The target is Retrovirus-related Pol polyprotein from transposon TNT 1-94, from the NPAAA clade.

Target sequence, possibly a single domain: MDNYPNISSYCQELKTLSDQLSNVGAPVSNQRLVLQLIAGLNENYDCVATFIQQRNPLPPFYEARSRLILEETRKAKQVTAIAIALLTPPSSPPTVPTMMPLPMDEI

Starting minibinder: HFSKKVLKIISKAQKVLQKVEGKNPDEITPEIIQEAIDKILEIFKKHKNELSEDDREEVTDYLFKFLLFLLRLKKKNQ

Predicted complex (target, then binder):
């Protein structure tokens, strides 16, 4: 469940499942759908998941999805900023070979 | 707490899951998983009018779990 490549793909699968059940007369409540969305997240989303879960009533599925996508985007920007800081060029373009290939600044 | 009608539908759906799980992993294709999903949905569709509203909700909760399991297998086998 929490091994999807991104939030959008995970949400699409949940929505497809919910639609298939609704089509045969077995509609899944928004509460169950949102709780399942949260339950399938990895721990990197625990803070946002707790915030969503604390709402009474739970938000619509589309709103929960939007908040998670925003958090995914924020995390990607944060990772990029950290990677840029770590890869800030050393004073020398040639990299001294190391026995540990990552990160490139180990020398 | 479960009615006999609920248990019968759940048992039929569980047999569909068991047939998929009993296959060799190499034989579990996305097409086979989709066929299992479709069979479970047809089981509900066939019996839904025999269920009270409370029984329908209870069956829906179990079918949601079964279909989530099949989707997880589908992702694992990609």
């Amino acid at each position: 469940m929490d091994n999807y490549p991104n939030i959008s793909s995970y949400c699409q699968e949940l929505k497809t499942l919910s639609d298939q059940l609704s089509n045969v007369g077995a509609p899944v409540s928004n509460q169950r759908l949102v709780l399942q969305l949260i339950a399938g997240l990895n721990e990197n989303y625990d803070c946002v998941a707790t915030f969503i879960q604390q709402r009474n009533p739970l938000p619509p599925f589309y709103e929960a999805r939007s908040r998670l996508i925003l958090e995914e985007t924020r995390k990607a920007k944060q990772v990029t900023a950290i990677a840029i800081a770590l890869l800030t060029p050393p004073s020398s373009p040639p990299t001294v070979p190391t026995m540990m290939p990552l990160p490139m600044d180990e020398i | 707490h479960f009615s006999k009608k609920v248990l019968k539908i759940i048992s039929k759906a569980q047999k569909v899951l068991q047939k998929v799980e009993g296959k060799n992993p190499d034989e579990i294709t996305p097409e086979i998983i989709q066929e299992a999903i479709d069979k479970i949905l047809e089981i509900f569709k066939k019996h839904k009018n025999e269920l009270s509203e409370d029984d329908r909700e209870e069956v829906t909760d179990y079918l949601f779990k079964f279909l989530l399991f099949l989707l997880r297998l589908k992702k694992k086998n990609q």

All structures and binding effects here are computed predictions, not laboratory measurements.

## Mutant 1

The binder takes serine in place of Leu71, a helix 3 residue resting on target Leu17. Set against the starting design, this mutant is a far stronger predicted binder. Ser71 hydrogen-bonds to target Glu13, suggesting that this spot suits a small polar side chain better than a hydrophobic one. This mutant becomes the template, the best design so far and the base for further substitutions.

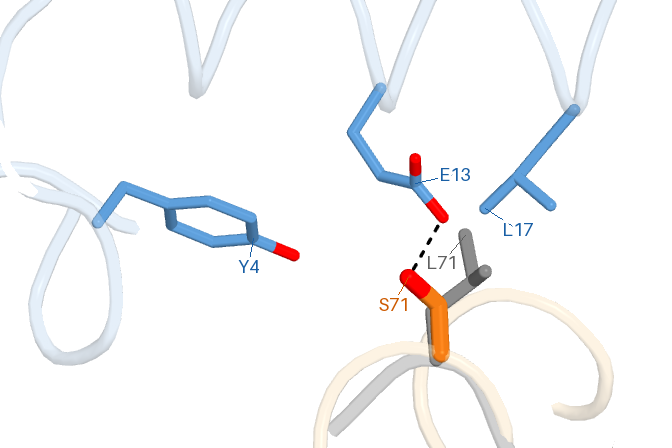
Serine (orange) in place of Leu71 (gray), with target Tyr4, Glu13 and Leu17 (blue). These views use one predicted model apiece and draw its polar contacts as dashes; some don't hold up in repeat predictions, and the text doesn't count them.

## Mutant 2

This mutant has serine in place of Leu41, phenylalanine in place of Ser71 and threonine in place of Arg72. Leu41, on helix 2, covers target Gln20, Leu21 and Val24; Ser71 bonds to target Glu13; Arg72 only grazes the target. The substitutions likely make the binder far looser than the template. No reliable complex emerges, so losing hydrophobic packing and a hydrogen bond is only a plausible cause.

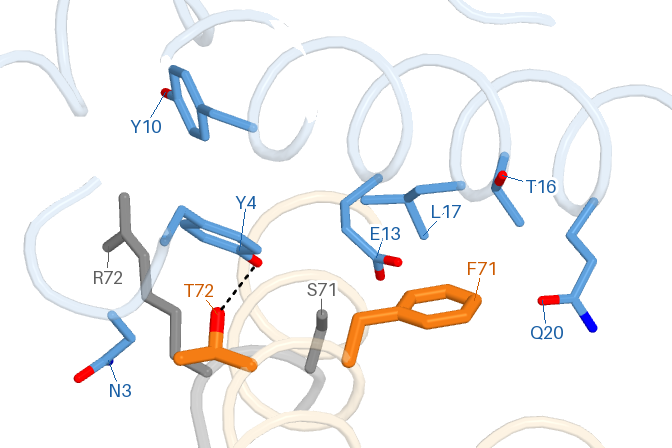
Phenylalanine in place of Ser71 and threonine in place of Arg72, with target Tyr4, Glu13 and Leu17.

## Mutant 3

Leucine goes in place of Phe64, which reaches from helix 3 to target Leu17, Leu21, Val28, Arg32, Leu33 and Gln36. The predicted effect on binding is neutral, and the template stays. Leu64 meets target Leu14, Leu21, Val28 and Gln36, while binder Leu63 gains contact with target Leu21. This largely hydrophobic patch apparently accepts leucine with some repacking.

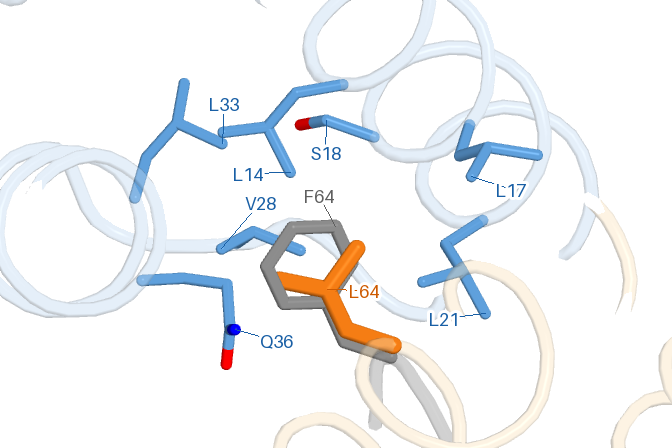
Leucine in place of Phe64, with target Leu14, Leu21, Val28 and Gln36.

## Mutant 4

The substitutions are arginine in place of Phe44, leucine in place of Arg56 and tyrosine in place of Leu67. Phe44, on helix 2, covers target Val24, Gly25 and Ala26. On helix 3, Arg56 has no lasting partner and Leu67 touches target Leu17 and Leu21. Grafting these onto the template greatly loosens its modelled grip. Arg44 bonds to the target's Gly25 backbone but leaves Val24, and Tyr67 loses target Leu17. Reduced hydrophobic packing probably outweighs the new hydrogen bond.

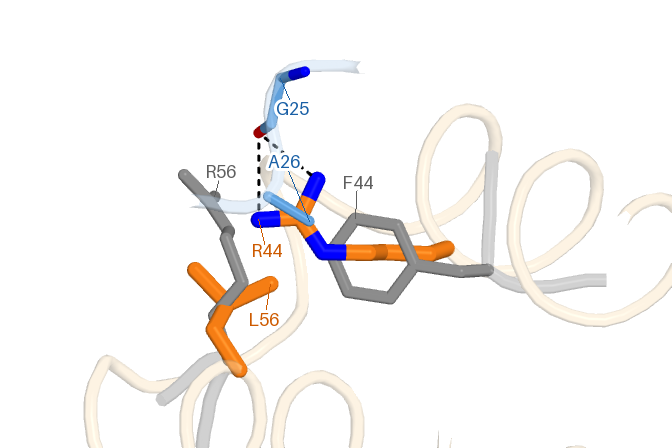
Arginine in place of Phe44 and leucine in place of Arg56, with target Gly25 and Ala26 and the old binder overlaid on the new pose.

## Mutant 5

Here tyrosine stands in place of Leu41, leucine in place of Lys48 and asparagine in place of Ser71. Leu41 touches target Gln20, Leu21 and Val24, Lys48 bonds from helix 2 to the target's Val24 backbone, and Ser71 bonds to target Glu13. The mutant is predicted to perform far worse than the template. Tyr41 keeps target Leu21 and Val24, but both hydrogen bonds and binder Phe44's packing disappear. Any of these losses could contribute.

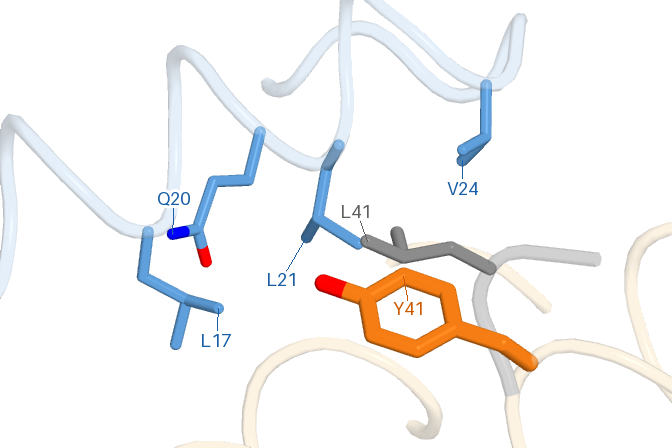
Tyrosine in place of Leu41, with target Gln20, Leu21 and Val24.

## Mutant 6

Aspartate goes in place of Phe64, whose ring sits among target Leu17, Leu21, Val28 and Leu33. Set against the template, this is a far weaker predicted binder. It finds no dependable pose, probably because burying a charge among hydrophobic side chains is costly.

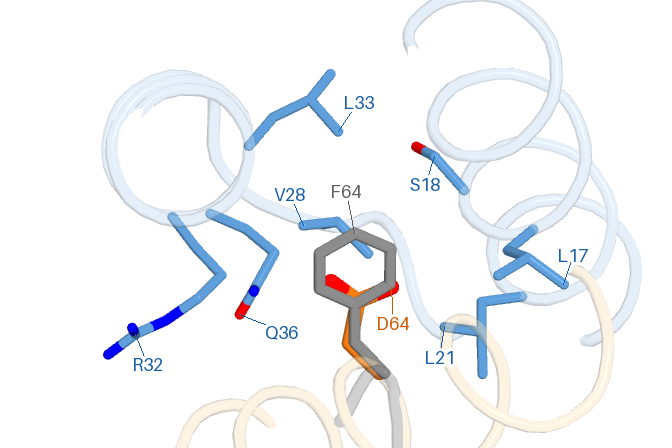
Aspartate in place of Phe64, overlaid on the template's pose, with target Leu17, Leu21, Val28 and Leu33.

## Mutant 7

This mutant carries glutamine in place of Phe44, valine in place of Thr60 and aspartate in place of Leu68. Phe44 covers target Val24 through Ala26. On helix 3, Thr60 touches target Ala26 and Val28, and Leu68 meets target Leu14, Leu17 and Gln36. Together they likely make the binder much looser. Its placement is uncertain; turning two hydrophobic contacts polar may be responsible.

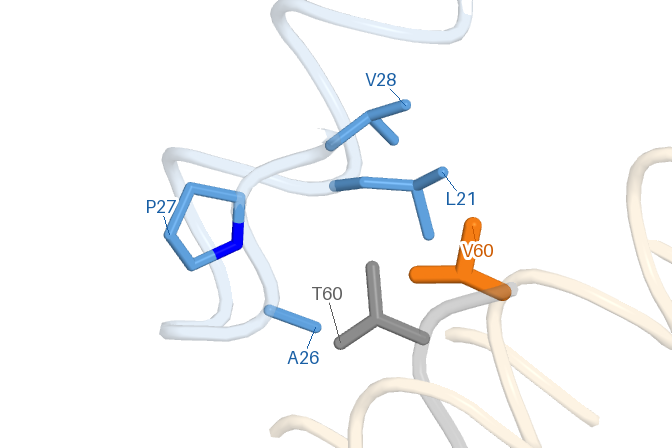
Valine in place of Thr60, with target Ala26, Pro27 and Val28.

## Mutant 8

Asparagine goes in place of Asp61, which forms a salt bridge from helix 3 to target Arg32. The computed effect on binding is neutral, leaving the template as it is. Asn61 still lies against that arginine, so the charge pairing seems dispensable.

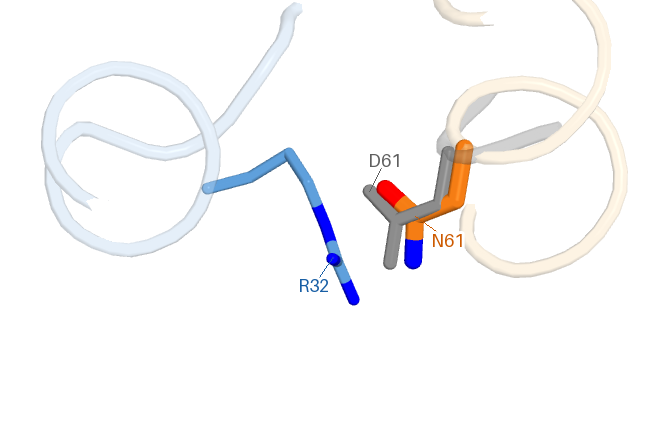
Asparagine in place of Asp61, with target Arg32.

## Mutant 9

The binder takes threonine in place of Gln34, leucine in place of Thr60 and tryptophan in place of Leu68. Gln34, on helix 2, brushes target Gln20; Thr60 meets target Ala26 and Val28; Leu68 meets target Leu14, Leu17 and Gln36. Adding these to the template sharply weakens its predicted grip. No convincing complex forms, perhaps because the larger side chains at 60 and 68 crowd the interface.

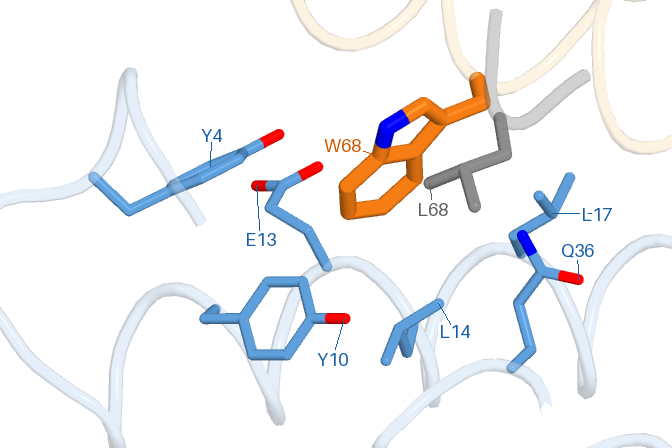
Tryptophan in place of Leu68, with target Leu14, Leu17 and Gln36.

## Mutant 10

Alanine goes in place of Lys75, which touches target Asn3 and Tyr4 from late in helix 3. The mutant is expected to perform on par with the template and is not kept. Ala75 still reaches target Tyr4, suggesting that lysine's length and charge add little.

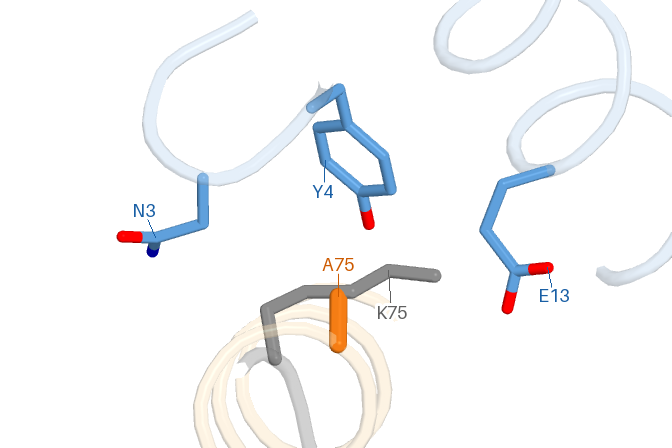
Alanine in place of Lys75, with target Asn3, Tyr4 and Glu13.

## Mutant 11

Helix 2 receives leucine in place of Phe44, methionine in place of Lys45 and histidine in place of Lys48. All three original residues contact target Val24, Lys48 through a hydrogen bond to its backbone. Beside the template, this is a much weaker modelled binder. Met45 keeps target Val24, but Leu44 holds only target Ala26, and His48 rests on target Gly25 without the bond. A poorer fit where the target's helix turns into a loop is a likely cause.

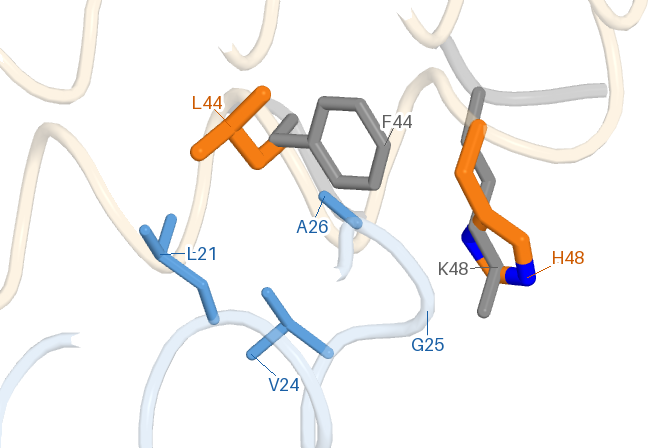
Leucine in place of Phe44 and histidine in place of Lys48, with target Val24, Gly25 and Ala26.

## Mutant 12

Helix 3 receives asparagine in place of Asp61, isoleucine in place of Leu68 and alanine in place of Lys76. Asp61 pairs with target Arg32, Leu68 touches target Leu14, Leu17 and Gln36, and Lys76 skims target Asn3. The combination likely makes the binder tighter, and it becomes the template. Asn61 rests on target Arg32, Ile68 keeps target Leu14 and Gln36, Ala76 remains peripheral, and binder Phe64 gains target Ser18. Asn61 alone appears neutral, so repacking around Ile68 may help, but the gain cannot be assigned to one substitution.

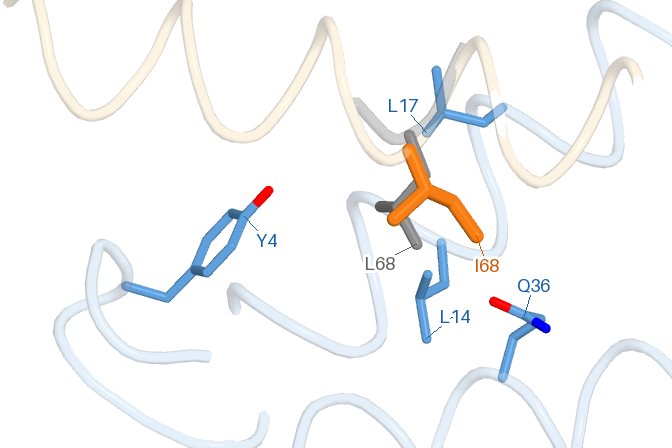
Isoleucine in place of Leu68, with target Leu14, Leu17 and Gln36.

## Mutant 13

This mutant has threonine in place of Leu41, glutamine in place of Asn61 and leucine in place of Ser71. Leu41 covers target Gln20, Leu21 and Val24, Asn61 touches target Arg32, and Ser71 now bonds to target Tyr4 and Glu13. The predicted effect on binding is detrimental. Gln61 gains a hydrogen bond to target Arg32, but Thr41 keeps only target Val24 and Leu71 cannot make serine's bonds. Those losses probably dominate.

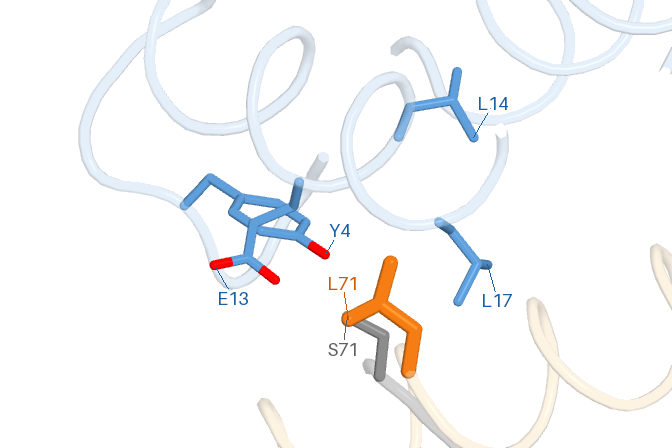
Leucine in place of Ser71, with target Tyr4, Glu13 and Leu17.

## Mutant 14

The substitutions are threonine in place of Asn24, serine in place of Arg72 and alanine in place of Lys75. Asn24, in a binder loop, has no stable target contact, Arg72 grazes target Asn3 and Tyr4, and Lys75 touches that tyrosine. Grafting them onto the template leaves its computed grip about unchanged, and none is kept. Ser72 makes a backbone hydrogen bond with target Asn3, which binder Ala75 and Ala76 also touch. Contacts at this edge seem to matter little.

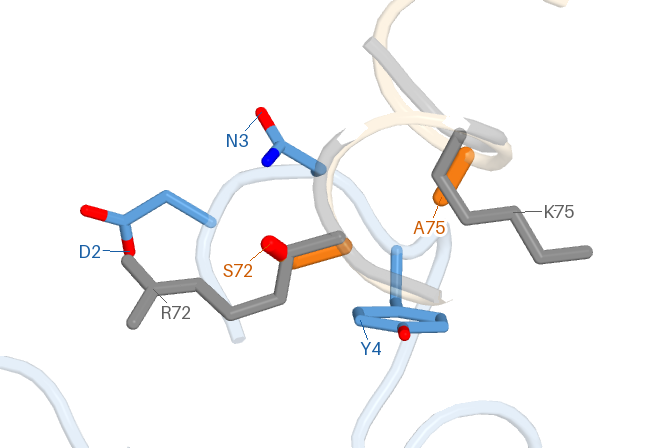
Serine in place of Arg72 and alanine in place of Lys75, with target Asp2, Asn3 and Tyr4.

## Mutant 15

Here leucine stands in place of both Lys45 and Lys75, and arginine in place of Lys65. Lys45 touches target Val24, Lys75 touches target Tyr4, and Lys65 lies near the likewise positive target Arg32. The mutant is predicted to perform level with the template, which stays. Both leucines preserve the contacts, Leu75 adds target Asn3, and Arg65 retains the charge, so the interface probably changes little.

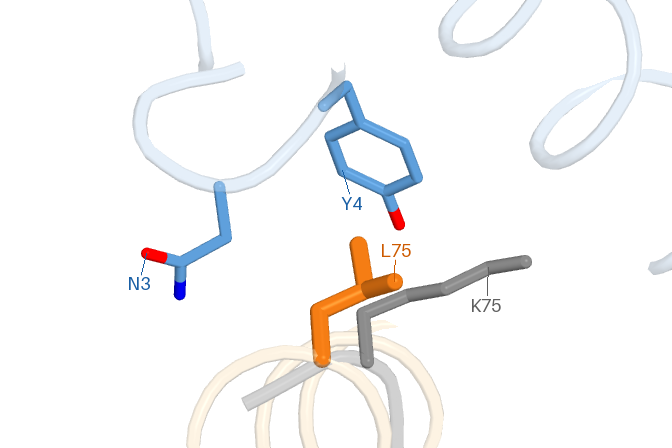
Leucine in place of Lys75, with target Asn3 and Tyr4.

## Mutant 16

Alanine in place of Lys75, which rests on target Tyr4, is now tried alone on the current template. The mutant is an equivalent predicted binder and is not kept. Ala75 touches target Asn3 and Tyr4, again suggesting a tolerant position.

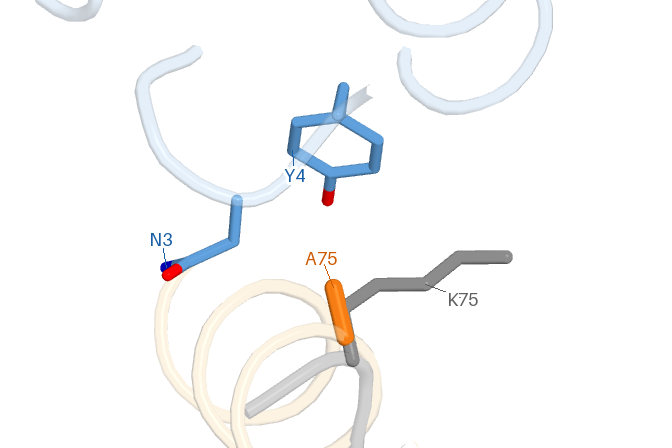
Alanine in place of Lys75, with target Asn3 and Tyr4.

## Mutant 17

The binder takes isoleucine in place of Phe64, phenylalanine in place of Lys65 and valine in place of Arg72. Phe64 fills the patch around target Leu21, Lys65 sits near target Arg32, and Arg72 brushes target Asn3 and Tyr4. These likely make the binder far looser than the template. No trustworthy pose is available to explain why. Isoleucine's branching near the backbone may fit where leucine does only poorly, but the other substitutions could also be responsible.

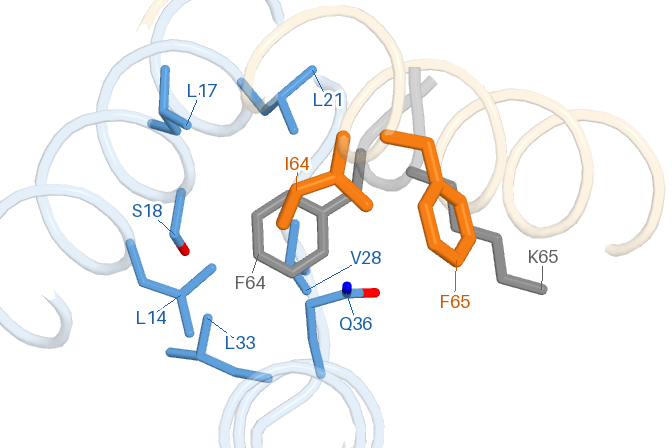
Isoleucine in place of Phe64 and phenylalanine in place of Lys65, with target Leu17, Leu21, Val28 and Gln36.

## What the predictions favor

The best design is mutant 12, which carries Asn61, Ile68, Ser71 and Ala76 and is predicted to bind far better than the start.

Final sequence: HFSKKVLKIISKAQKVLQKVEGKNPDEITPEIIQEAIDKILEIFKKHKNELSEDDREEVTNYLFKFLIFLSRLKKANQ

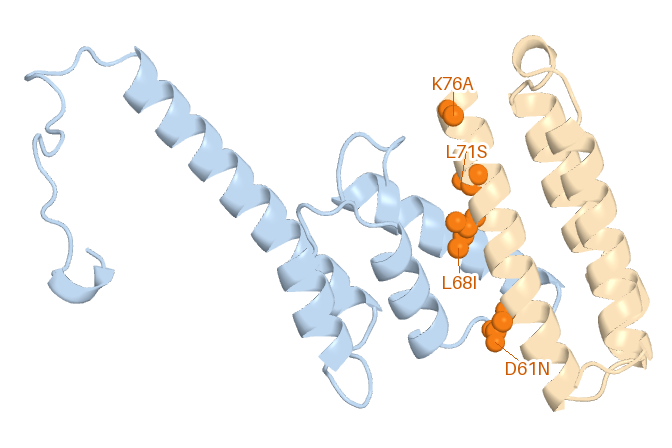
The final complex, with the target pale blue, the binder pale orange and side chains that differ from the start as orange spheres.

The predictions favor a hydrophobic face on binder helix 3, with Phe64, Leu67 and Ile68 covering target Leu14, Leu17, Leu21 and Val28. Leucine also serves at 64 and 68. Beside this face they favor a small hydrogen-bonding residue: Ser71, facing target Glu13 and Tyr4, is the only gain traced to a single substitution. On helix 2, they favor keeping hydrophobic Leu41 and Phe44 around target Val24, with Lys48 bonding to its backbone, although these positions change only in combinations.

Binder position 61 accepts aspartate or asparagine, and 75 accepts lysine, alanine or leucine. The clearest things to avoid are aspartate at 64 and leucine at 71. Combined substitutions also argue, less directly, against polar residues at 41 and 44, and against aspartate or tryptophan at 68.